A binder for this site has two kinds of chemistry to satisfy at once. The target, a DUF2922 domain-containing protein, presents an acidic turn with exposed backbone groups beside a patch of methionine, isoleucine and proline. Covering both means replacing the water around the polar groups while fitting against their nonpolar neighbours.

The target sequence is: MASEKFIVLQFKKNRGQIVPGEMRQASNAVSAEKIAAAMAPRVIGVAAYSVMVDEETGDMASPRLISQHGETTDIAA

The starting binder is an antibody Fv: VH: QVQLQESGAGLVKPSETLSLTCGVAGGYIWFRTWSWIRQPPGKGLEWIGEIKPFGKTNYNPSLKSRVTISVDTSKSQFSLKLSSVTAADTAVYYCARLTRLSGRGLAFAYWGQGTLVTVSS VL: DIQMTQSPSILSASVGDRVTITCRASQSISNSLAWYQQKPGKAPTLVIYDASSLESGVPSRFSGTESGTEFTLTISSLQPDDFATYYCQQSSSLPYTFGQGTKLEIK

Predicted starting complex, target first:
Amino acid sequence: MASEKFIVLQFKKNRGQIVPGEMRQASNAVSAEKIAAAMAPRVIGVAAYSVMVDEETGDMASPRLISQHGETTDIAA
Amino acid sequence: QVQLQESGAGLVKPSETLSLTCGVAGGYIWFRTWSWIRQPPGKGLEWIGEIKPFGKTNYNPSLKSRVTISVDTSKSQFSLKLSSVTAADTAVYYCARLTRLSGRGLAFAYWGQGTLVTVSS
Amino acid sequence: DIQMTQSPSILSASVGDRVTITCRASQSISNSLAWYQQKPGKAPTLVIYDASSLESGVPSRFSGTESGTEFTLTISSLQPDDFATYYCQQSSSLPYTFGQGTKLEIK
């Protein structure tokens, strides 16, 4: 079974490329957006997403962008 | 098309740490469950463990105190460390991805080519 | 841990034969059973998942069935490419476990 989760994903620069870094979970979309906005001044990039999580595997799919700040990369592709 | 490739030293001395990496191409590393599976020469397959997207790990109880699996999203790699090795740890080591196929079916649909690690003085 | 017991350990057969390989789980795993084919020097490849579902690209001569805790892989007309070692694997509970393997040899 899949369930909706909300995450905040920090981006960092590694060897000239913008890549995902630290990820944290938020309780809802509004919280994810607020956390991302609060982190934005201190990081190269940060974005909030909703994702569908497979409850058995923990795999994530179908990311939906809620907000983004700074330099980020497309994680859906 | 997800592609997996193991790398690391093929010879490890007893009591030292076996260390392997698996490069992931053609897919997102940070949103999947990644696994290590081994096969001693001429023998069957043994699941070593897995790492999930939020960093939760599950290890085979038979190896649990010696196993560490980690992910490096910036390099698109995940890794295996197995400490205090003996000759019994000689095996072909595979990285693999547990995949939900149609319905409720979980299976390892993607495997690396495998790499032989020999534990010898 | 759930034990997966395969039989036979070695099966000798000729091209064209119908062959059957059996896997028994030590407790209920519902249909959480996969079959893999492995040729020497190669990684396993998925043949059957969900006990009876055929993986994409696998010939239709392969089929899987389940009855209680007993699972069967059948090849209806053996081809030269089918000589390999076959493993069952349960995904019902951790740790995931494999059967000890069945080597399918040319007679």

Every structure and every change in binding described here comes from computation, and none has been measured. Binder residues are marked HC for the heavy chain or LC for the light chain, and residues without either mark belong to the target. Numbering runs sequentially along each chain and follows no antibody scheme. Each design is built from, and compared with, the best one so far, called the incumbent.

The first design makes the substitution HC L98→T in CDR-H3, where the leucine only grazes target T57 and D59. It is predicted to bind more weakly than the start. The complex cannot be modelled reliably, so the threonine's contacts are unknown. Since the leucine has so little direct contact, its role may be to support the shape of its own loop.

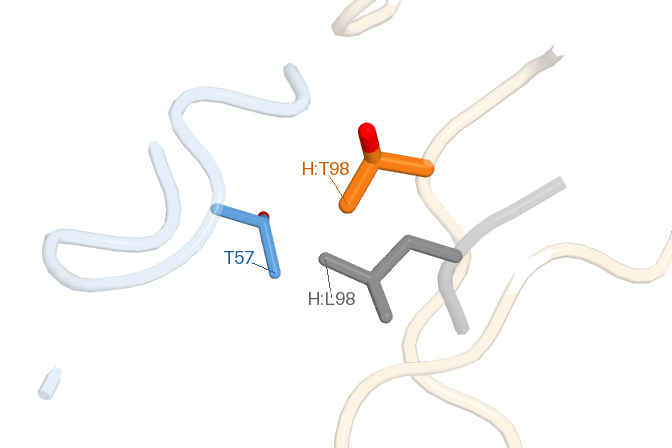
HC L98→T is shown near target T57, with the old side chain in gray, the new one in orange and the target in blue. Each close-up shows one of several predicted models, with close polar atoms joined by dashes; some don't hold up in repeat predictions, and the text doesn't count them.

HC F31→Y + HC T33→H alters CDR-H1. The phenylalanine lies against target M60, P63 and I75 and shares a backbone hydrogen bond with M60, while the threonine hydrogen-bonds to D59 and the backbone of T57. The pair is predicted to bind more weakly, and no dependable structure emerges. A histidine ring may be too large for the threonine's place, but its effect cannot be separated from the tyrosine's.

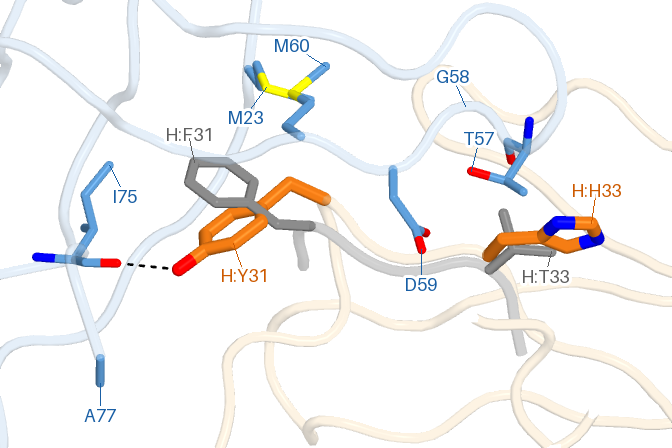
HC F31→Y + HC T33→H is shown with target residues including T57, D59, M60 and I75.

HC R100→F replaces a CDR-H3 arginine that rests on target D54 and forms salt bridges with D54 and E56. Weaker binding is predicted. The ring's placement is uncertain, but phenylalanine has no charge to offer these carboxylates, which is a likely cause.

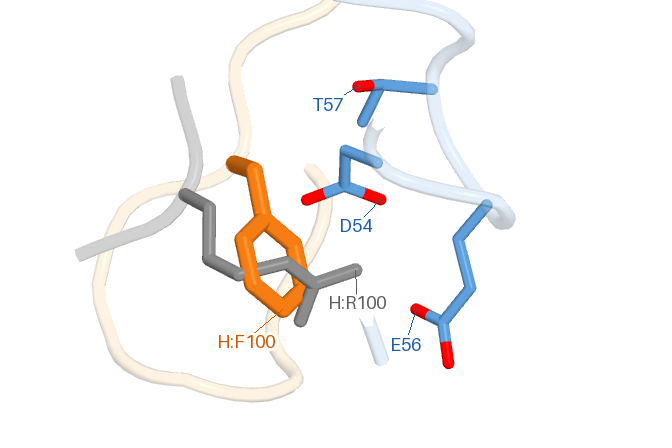
HC R100→F appears beside target D54, E56 and T57.

HC R100→V exchanges the same arginine, the partner of D54 and E56, for a small branched side chain. This design is also predicted to bind more weakly, again without a trustworthy structure. That a large and a small hydrophobic residue both fall short suggests that the position needs positive charge.

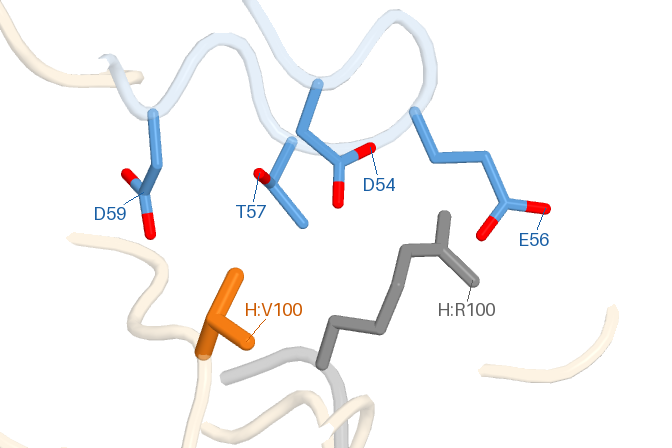
HC R100→V is drawn with target D54, E56, T57 and D59.

HC L98→N + HC R104→K changes two CDR-H3 residues at the fringe of the interface, the leucine near T57 and D59 and an arginine that just reaches E56. The prediction is weaker binding, so the start remains the incumbent. No reliable contacts are available to explain it. The result fits a supporting role for the leucine, though the lysine could also contribute.

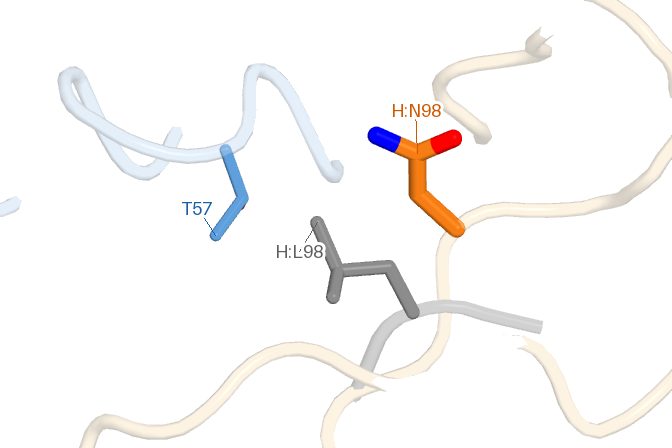
HC L98→N is shown next to target T57.

HC T33→S removes a methyl group from the CDR-H1 residue that hydrogen-bonds to D59 and the T57 backbone. The design is predicted to bind more tightly and becomes the incumbent. Serine keeps all of those hydrogen bonds. Nearby, HC F31 gains contact with M23 and HC F54 with R24, while HC K52 gives up its bond to the T57 backbone. The smaller side chain probably lets the loops settle a little differently while preserving the hydroxyl that suits this polar turn.

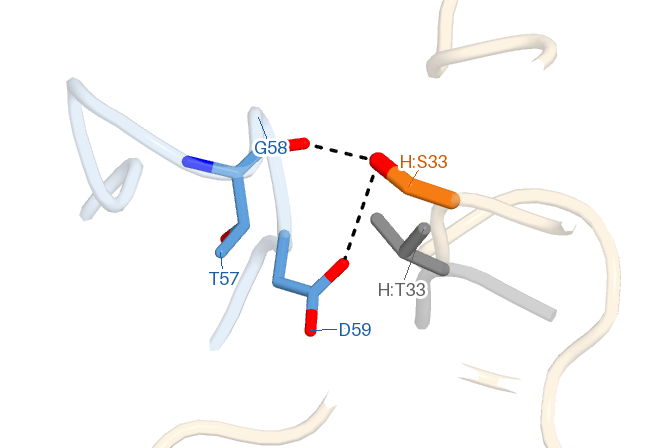
HC T33→S is shown against target T57, G58 and D59.

With the serine carried forward, HC F31→P replaces a ring that now touches target I7, M23, M60 and I75, on a residue whose backbone bonds to M60. This variant is predicted to bind more weakly. Proline retains the backbone bond but packs only against M60, which HC W30 now also reaches. The likely cost is that it gives up packing while also restricting the shapes the loop can take.

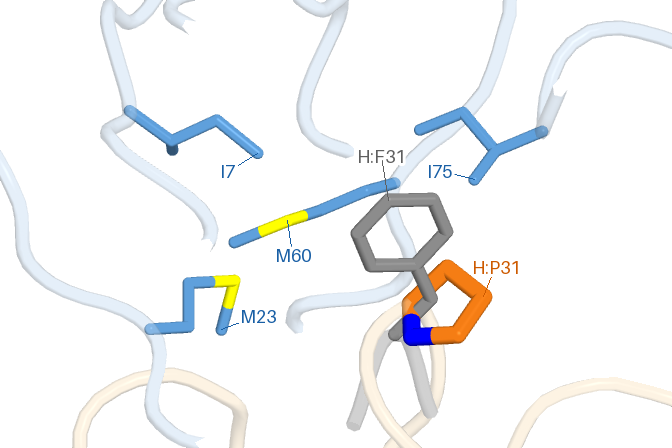
HC F31→P is drawn among target I7, M23, M60 and I75.

HC F31→V puts a short aliphatic side chain in place of the same ring on the hydrophobic patch. Predicted binding is weaker than the incumbent's. Valine touches only M60 and loses the backbone hydrogen bond, although HC W30 picks up I7 and M60. Branching close to the main chain may make it harder for the two backbones to pair.

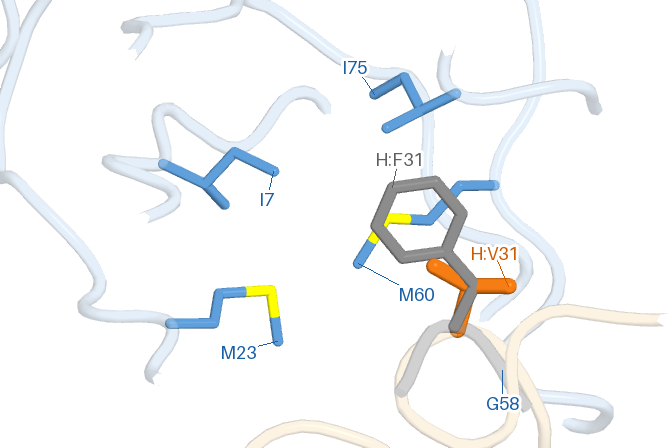
HC F31→V appears with target I7, M23, G58, M60 and I75.

HC W30→Y + HC P53→L spans two loops. The CDR-H1 tryptophan lies on target P20, and the CDR-H2 proline sits against G58 and M60. Together the substitutions are predicted to weaken binding. Tyrosine contacts L9, P20 and M23, and leucine contacts M23 and V53. HC R32 gains a salt bridge to D59 and HC S33 rearranges its bonding to T57, but HC F31 and HC R32 both lose their hydrogen bonds to the M60 backbone. That loss may outweigh the new contacts, though neither substitution can be singled out.

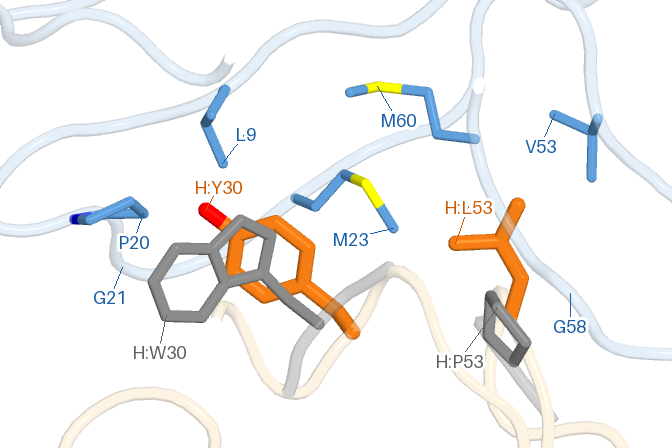
HC W30→Y + HC P53→L is shown with target residues including L9, P20, M23, V53 and M60.

LC S32→R changes a CDR-L1 serine that has no steady contact with the target. This design is predicted to bind more tightly and takes over as the incumbent. The arginine forms a salt bridge with E56, and elsewhere the framework residue HC T73 gains a hydrogen bond to the G21 backbone. A long, positive side chain can span a gap that serine cannot, and the added charge pairing at the acidic turn probably explains the gain.

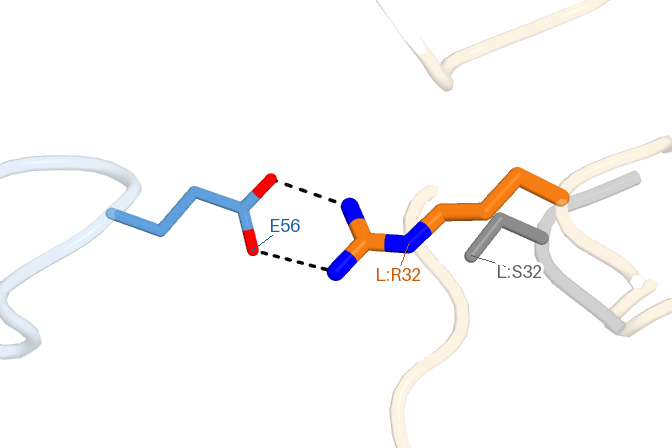
LC S32→R is shown with target E56.

On the incumbent carrying HC S33 and LC R32, the next design repeats HC F31→V. Here the phenylalanine touches I7, M23, M60, P63 and I75 and has its backbone bond to M60. The design is predicted to bind much more weakly. Valine again keeps only the packing against M60, and HC F54 gains contact with I7. Losing the backbone bond together with most of the packing is the probable cause.

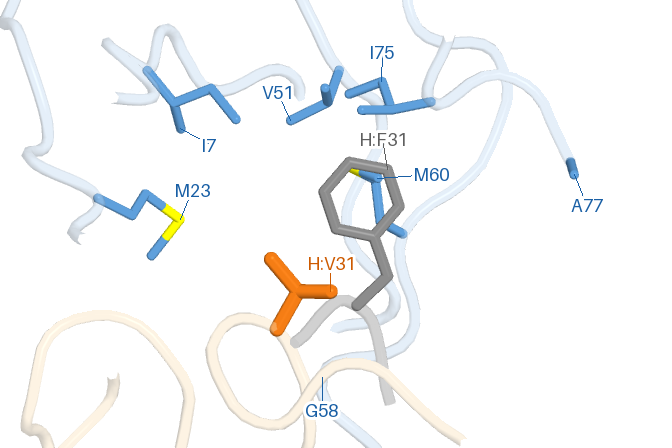
HC F31→V is drawn with target residues including I7, M23, V51, M60 and I75.

HC F31→W sets a larger ring where phenylalanine covers that same patch. The computed effect is weaker binding. Tryptophan still reaches I7, M60 and I75, but the backbone bond to M60 disappears, as do a hydrogen bond from HC S33 to D59 and the one from HC T73 to G21. The extra bulk seems to push nearby polar groups out of alignment.

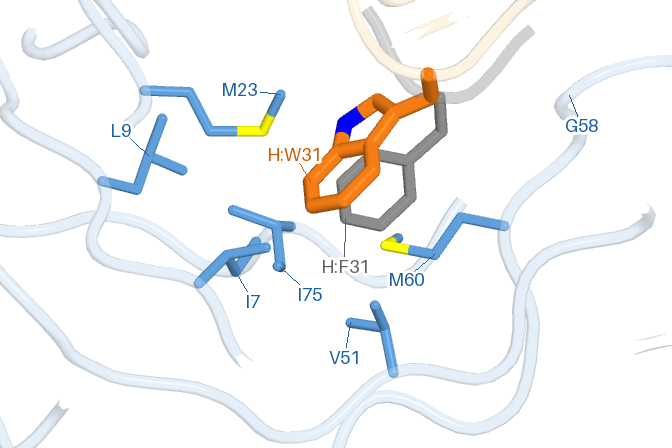
HC F31→W appears among target residues including I7, L9, M23, M60 and I75.

HC F31→Y, this time alone, adds a hydroxyl to the ring lying among I7, M23, M60, P63 and I75. It is predicted to bind more weakly. Tyrosine contacts only M60 and lacks the backbone bond, and several other contacts lapse even as HC R97 gains a salt bridge to D59. Burying a hydroxyl among nonpolar side chains is costly, so the ring may shift and take its backbone with it.

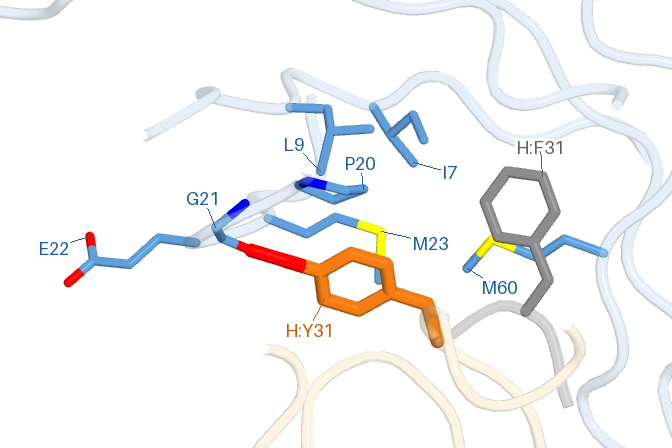
HC F31→Y is shown near target residues including I7, P20, M23 and M60.

HC F54→S + HC L106→Y changes a CDR-H2 phenylalanine lying across M23, R24, Q25 and M60, along with a CDR-H3 leucine against E56 and T57. Much weaker binding is predicted. Serine only brushes M60, while tyrosine keeps the leucine's partners. Some contacts appear elsewhere, but HC K52 loses its hold on the E56 backbone and on T57. The tyrosine may crowd the turn, or the serine may suit its nonpolar surroundings poorly, and this design cannot distinguish the two.

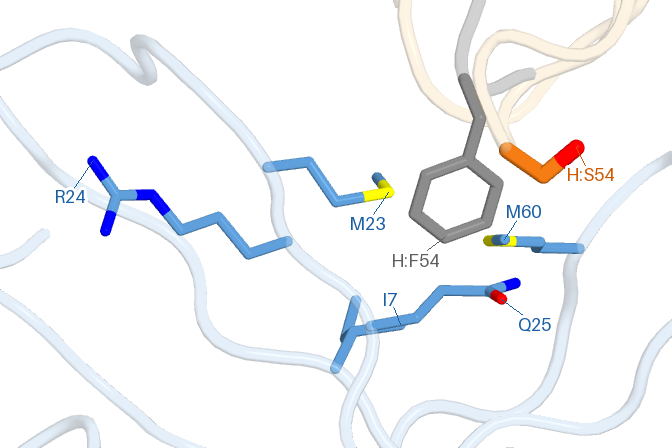
HC F54→S is drawn with target I7, M23, R24, Q25 and M60.

HC R32→H + HC L106→A replaces a CDR-H1 arginine that leans on D59 and hydrogen-bonds to the M60 backbone, together with the leucine against E56 and T57. This pair is predicted to bind far more weakly, and its position on the target is unresolved. Shortening both side chains may leave the acidic turn poorly covered. Both designs that alter HC L106 fare badly, though neither tests that position alone.

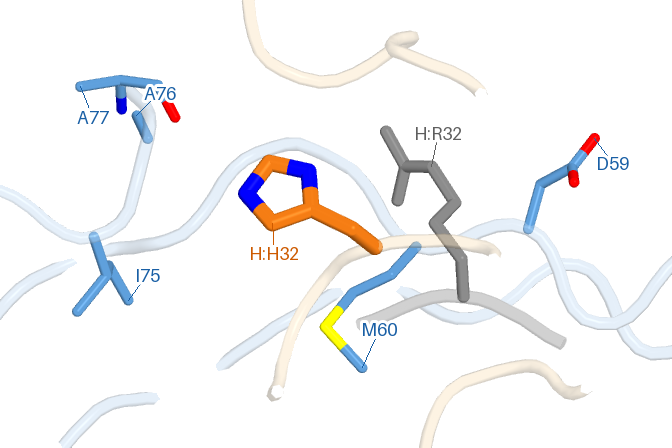
HC R32→H appears with target D59, M60, I75, A76 and A77.

HC S33→T returns a methyl group to the residue bonded to D59 and the T57 backbone. The design is predicted to bind more weakly than the incumbent. Threonine makes the same hydrogen bonds, but HC F31 loses M23, HC R32 loses its packing on D59, and HC K52 moves its backbone bond from E56 to T57. This agrees with the earlier comparison and suggests that the methyl acts through the fit of neighbouring residues.

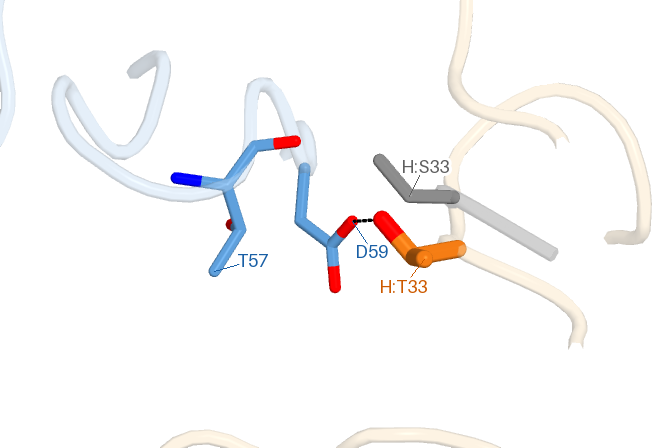
HC S33→T is shown beside target T57 and D59.

HC F54→G removes the side chain that spans M23, R24, Q25 and M60. Predicted binding is about the same, and the incumbent stays. Glycine makes only a glancing contact with M23, and HC F31 loses I7 and M23. Meanwhile HC S74 gains a hydrogen bond to N14 and HC R97 a salt bridge to D59, although HC K75 comes near the like-charged R15. Gains and losses appear to cancel, so the missing ring alone is unlikely to explain the large drop with HC F54→S + HC L106→Y.

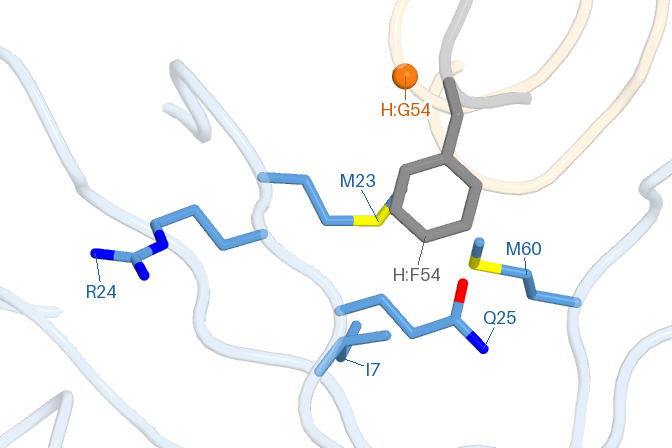
HC F54→G is shown with target I7, M23, R24, Q25 and M60.

HC F31→G + HC F54→L replaces both phenylalanines around target M60. The first also touches I7, M23, P63 and I75, and the second M23, R24 and Q25. The design is predicted to bind more tightly and becomes the incumbent. Glycine keeps the backbone bond to M60, and leucine keeps all the partners of the ring it replaces. HC W30 leaves L9 and gains M60 and I75, HC T73 meets P20, and HC R32 loses its contacts with D59 and M60. A flexible glycine may let the tryptophan take over part of the patch while the backbones stay paired. Neither substitution is tested alone, so the credit belongs to the pair.

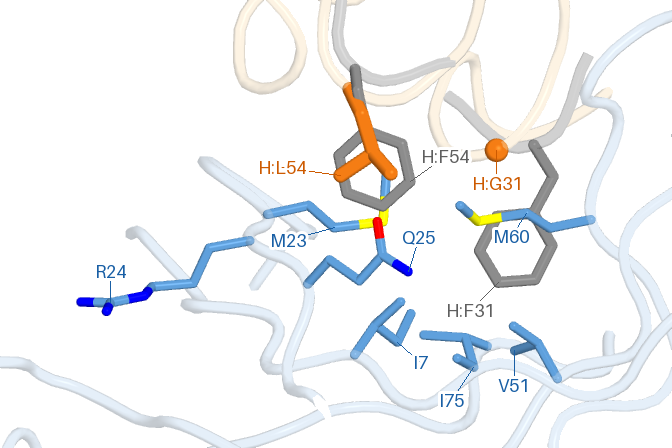
HC F31→G + HC F54→L is drawn with target residues including M23, R24, Q25, M60 and I75.

The best design of the series carries HC F31→G + HC T33→S + HC F54→L + LC S32→R. It is predicted to bind much more tightly than the start, and its interface is modelled with moderate confidence.

Its sequence is: VH: QVQLQESGAGLVKPSETLSLTCGVAGGYIWGRSWSWIRQPPGKGLEWIGEIKPLGKTNYNPSLKSRVTISVDTSKSQFSLKLSSVTAADTAVYYCARLTRLSGRGLAFAYWGQGTLVTVSS VL: DIQMTQSPSILSASVGDRVTITCRASQSISNRLAWYQQKPGKAPTLVIYDASSLESGVPSRFSGTESGTEFTLTISSLQPDDFATYYCQQSSSLPYTFGQGTKLEIK

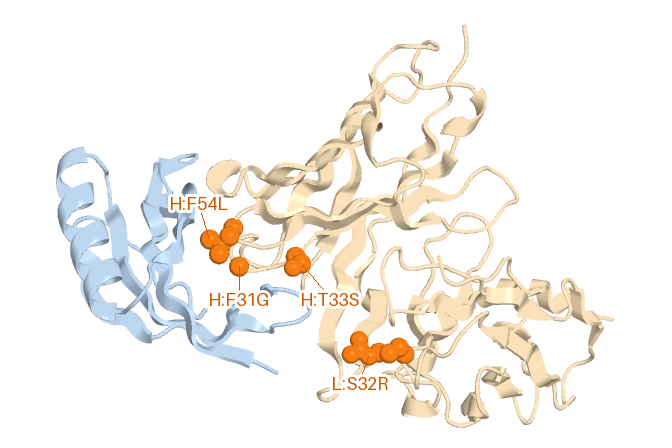
The whole final complex is shown with the target in pale blue, the binder in pale orange and the side chains that differ from the start as orange spheres.

At the acidic turn, the predictions favor long, positively charged side chains. HC R100 pairs with D54 and E56, LC R32 with E56, and HC R97 with D59. Close against the turn, they favor a small hydroxyl at HC 33, where serine outperforms threonine in both comparisons. HC K52, HC P53 and HC L106 complete the cover from E56 to M60, and HC L98 is best kept despite its scant contact.

On the hydrophobic patch, the predictions favor a backbone hydrogen bond from HC 31 to M60, with nonpolar packing around it. Phenylalanine at HC 31 beats every single replacement tried, yet glycine there with leucine at HC 54 does better still, with HC W30 covering P20, M60 and I75. HC 54 need not be aromatic. The predictions argue against hydrophobic replacements for HC R100, against proline, valine, tyrosine or tryptophan at HC 31 and, less certainly, against changing HC L106 or gaining side-chain contacts at the expense of the backbone pairing with M60.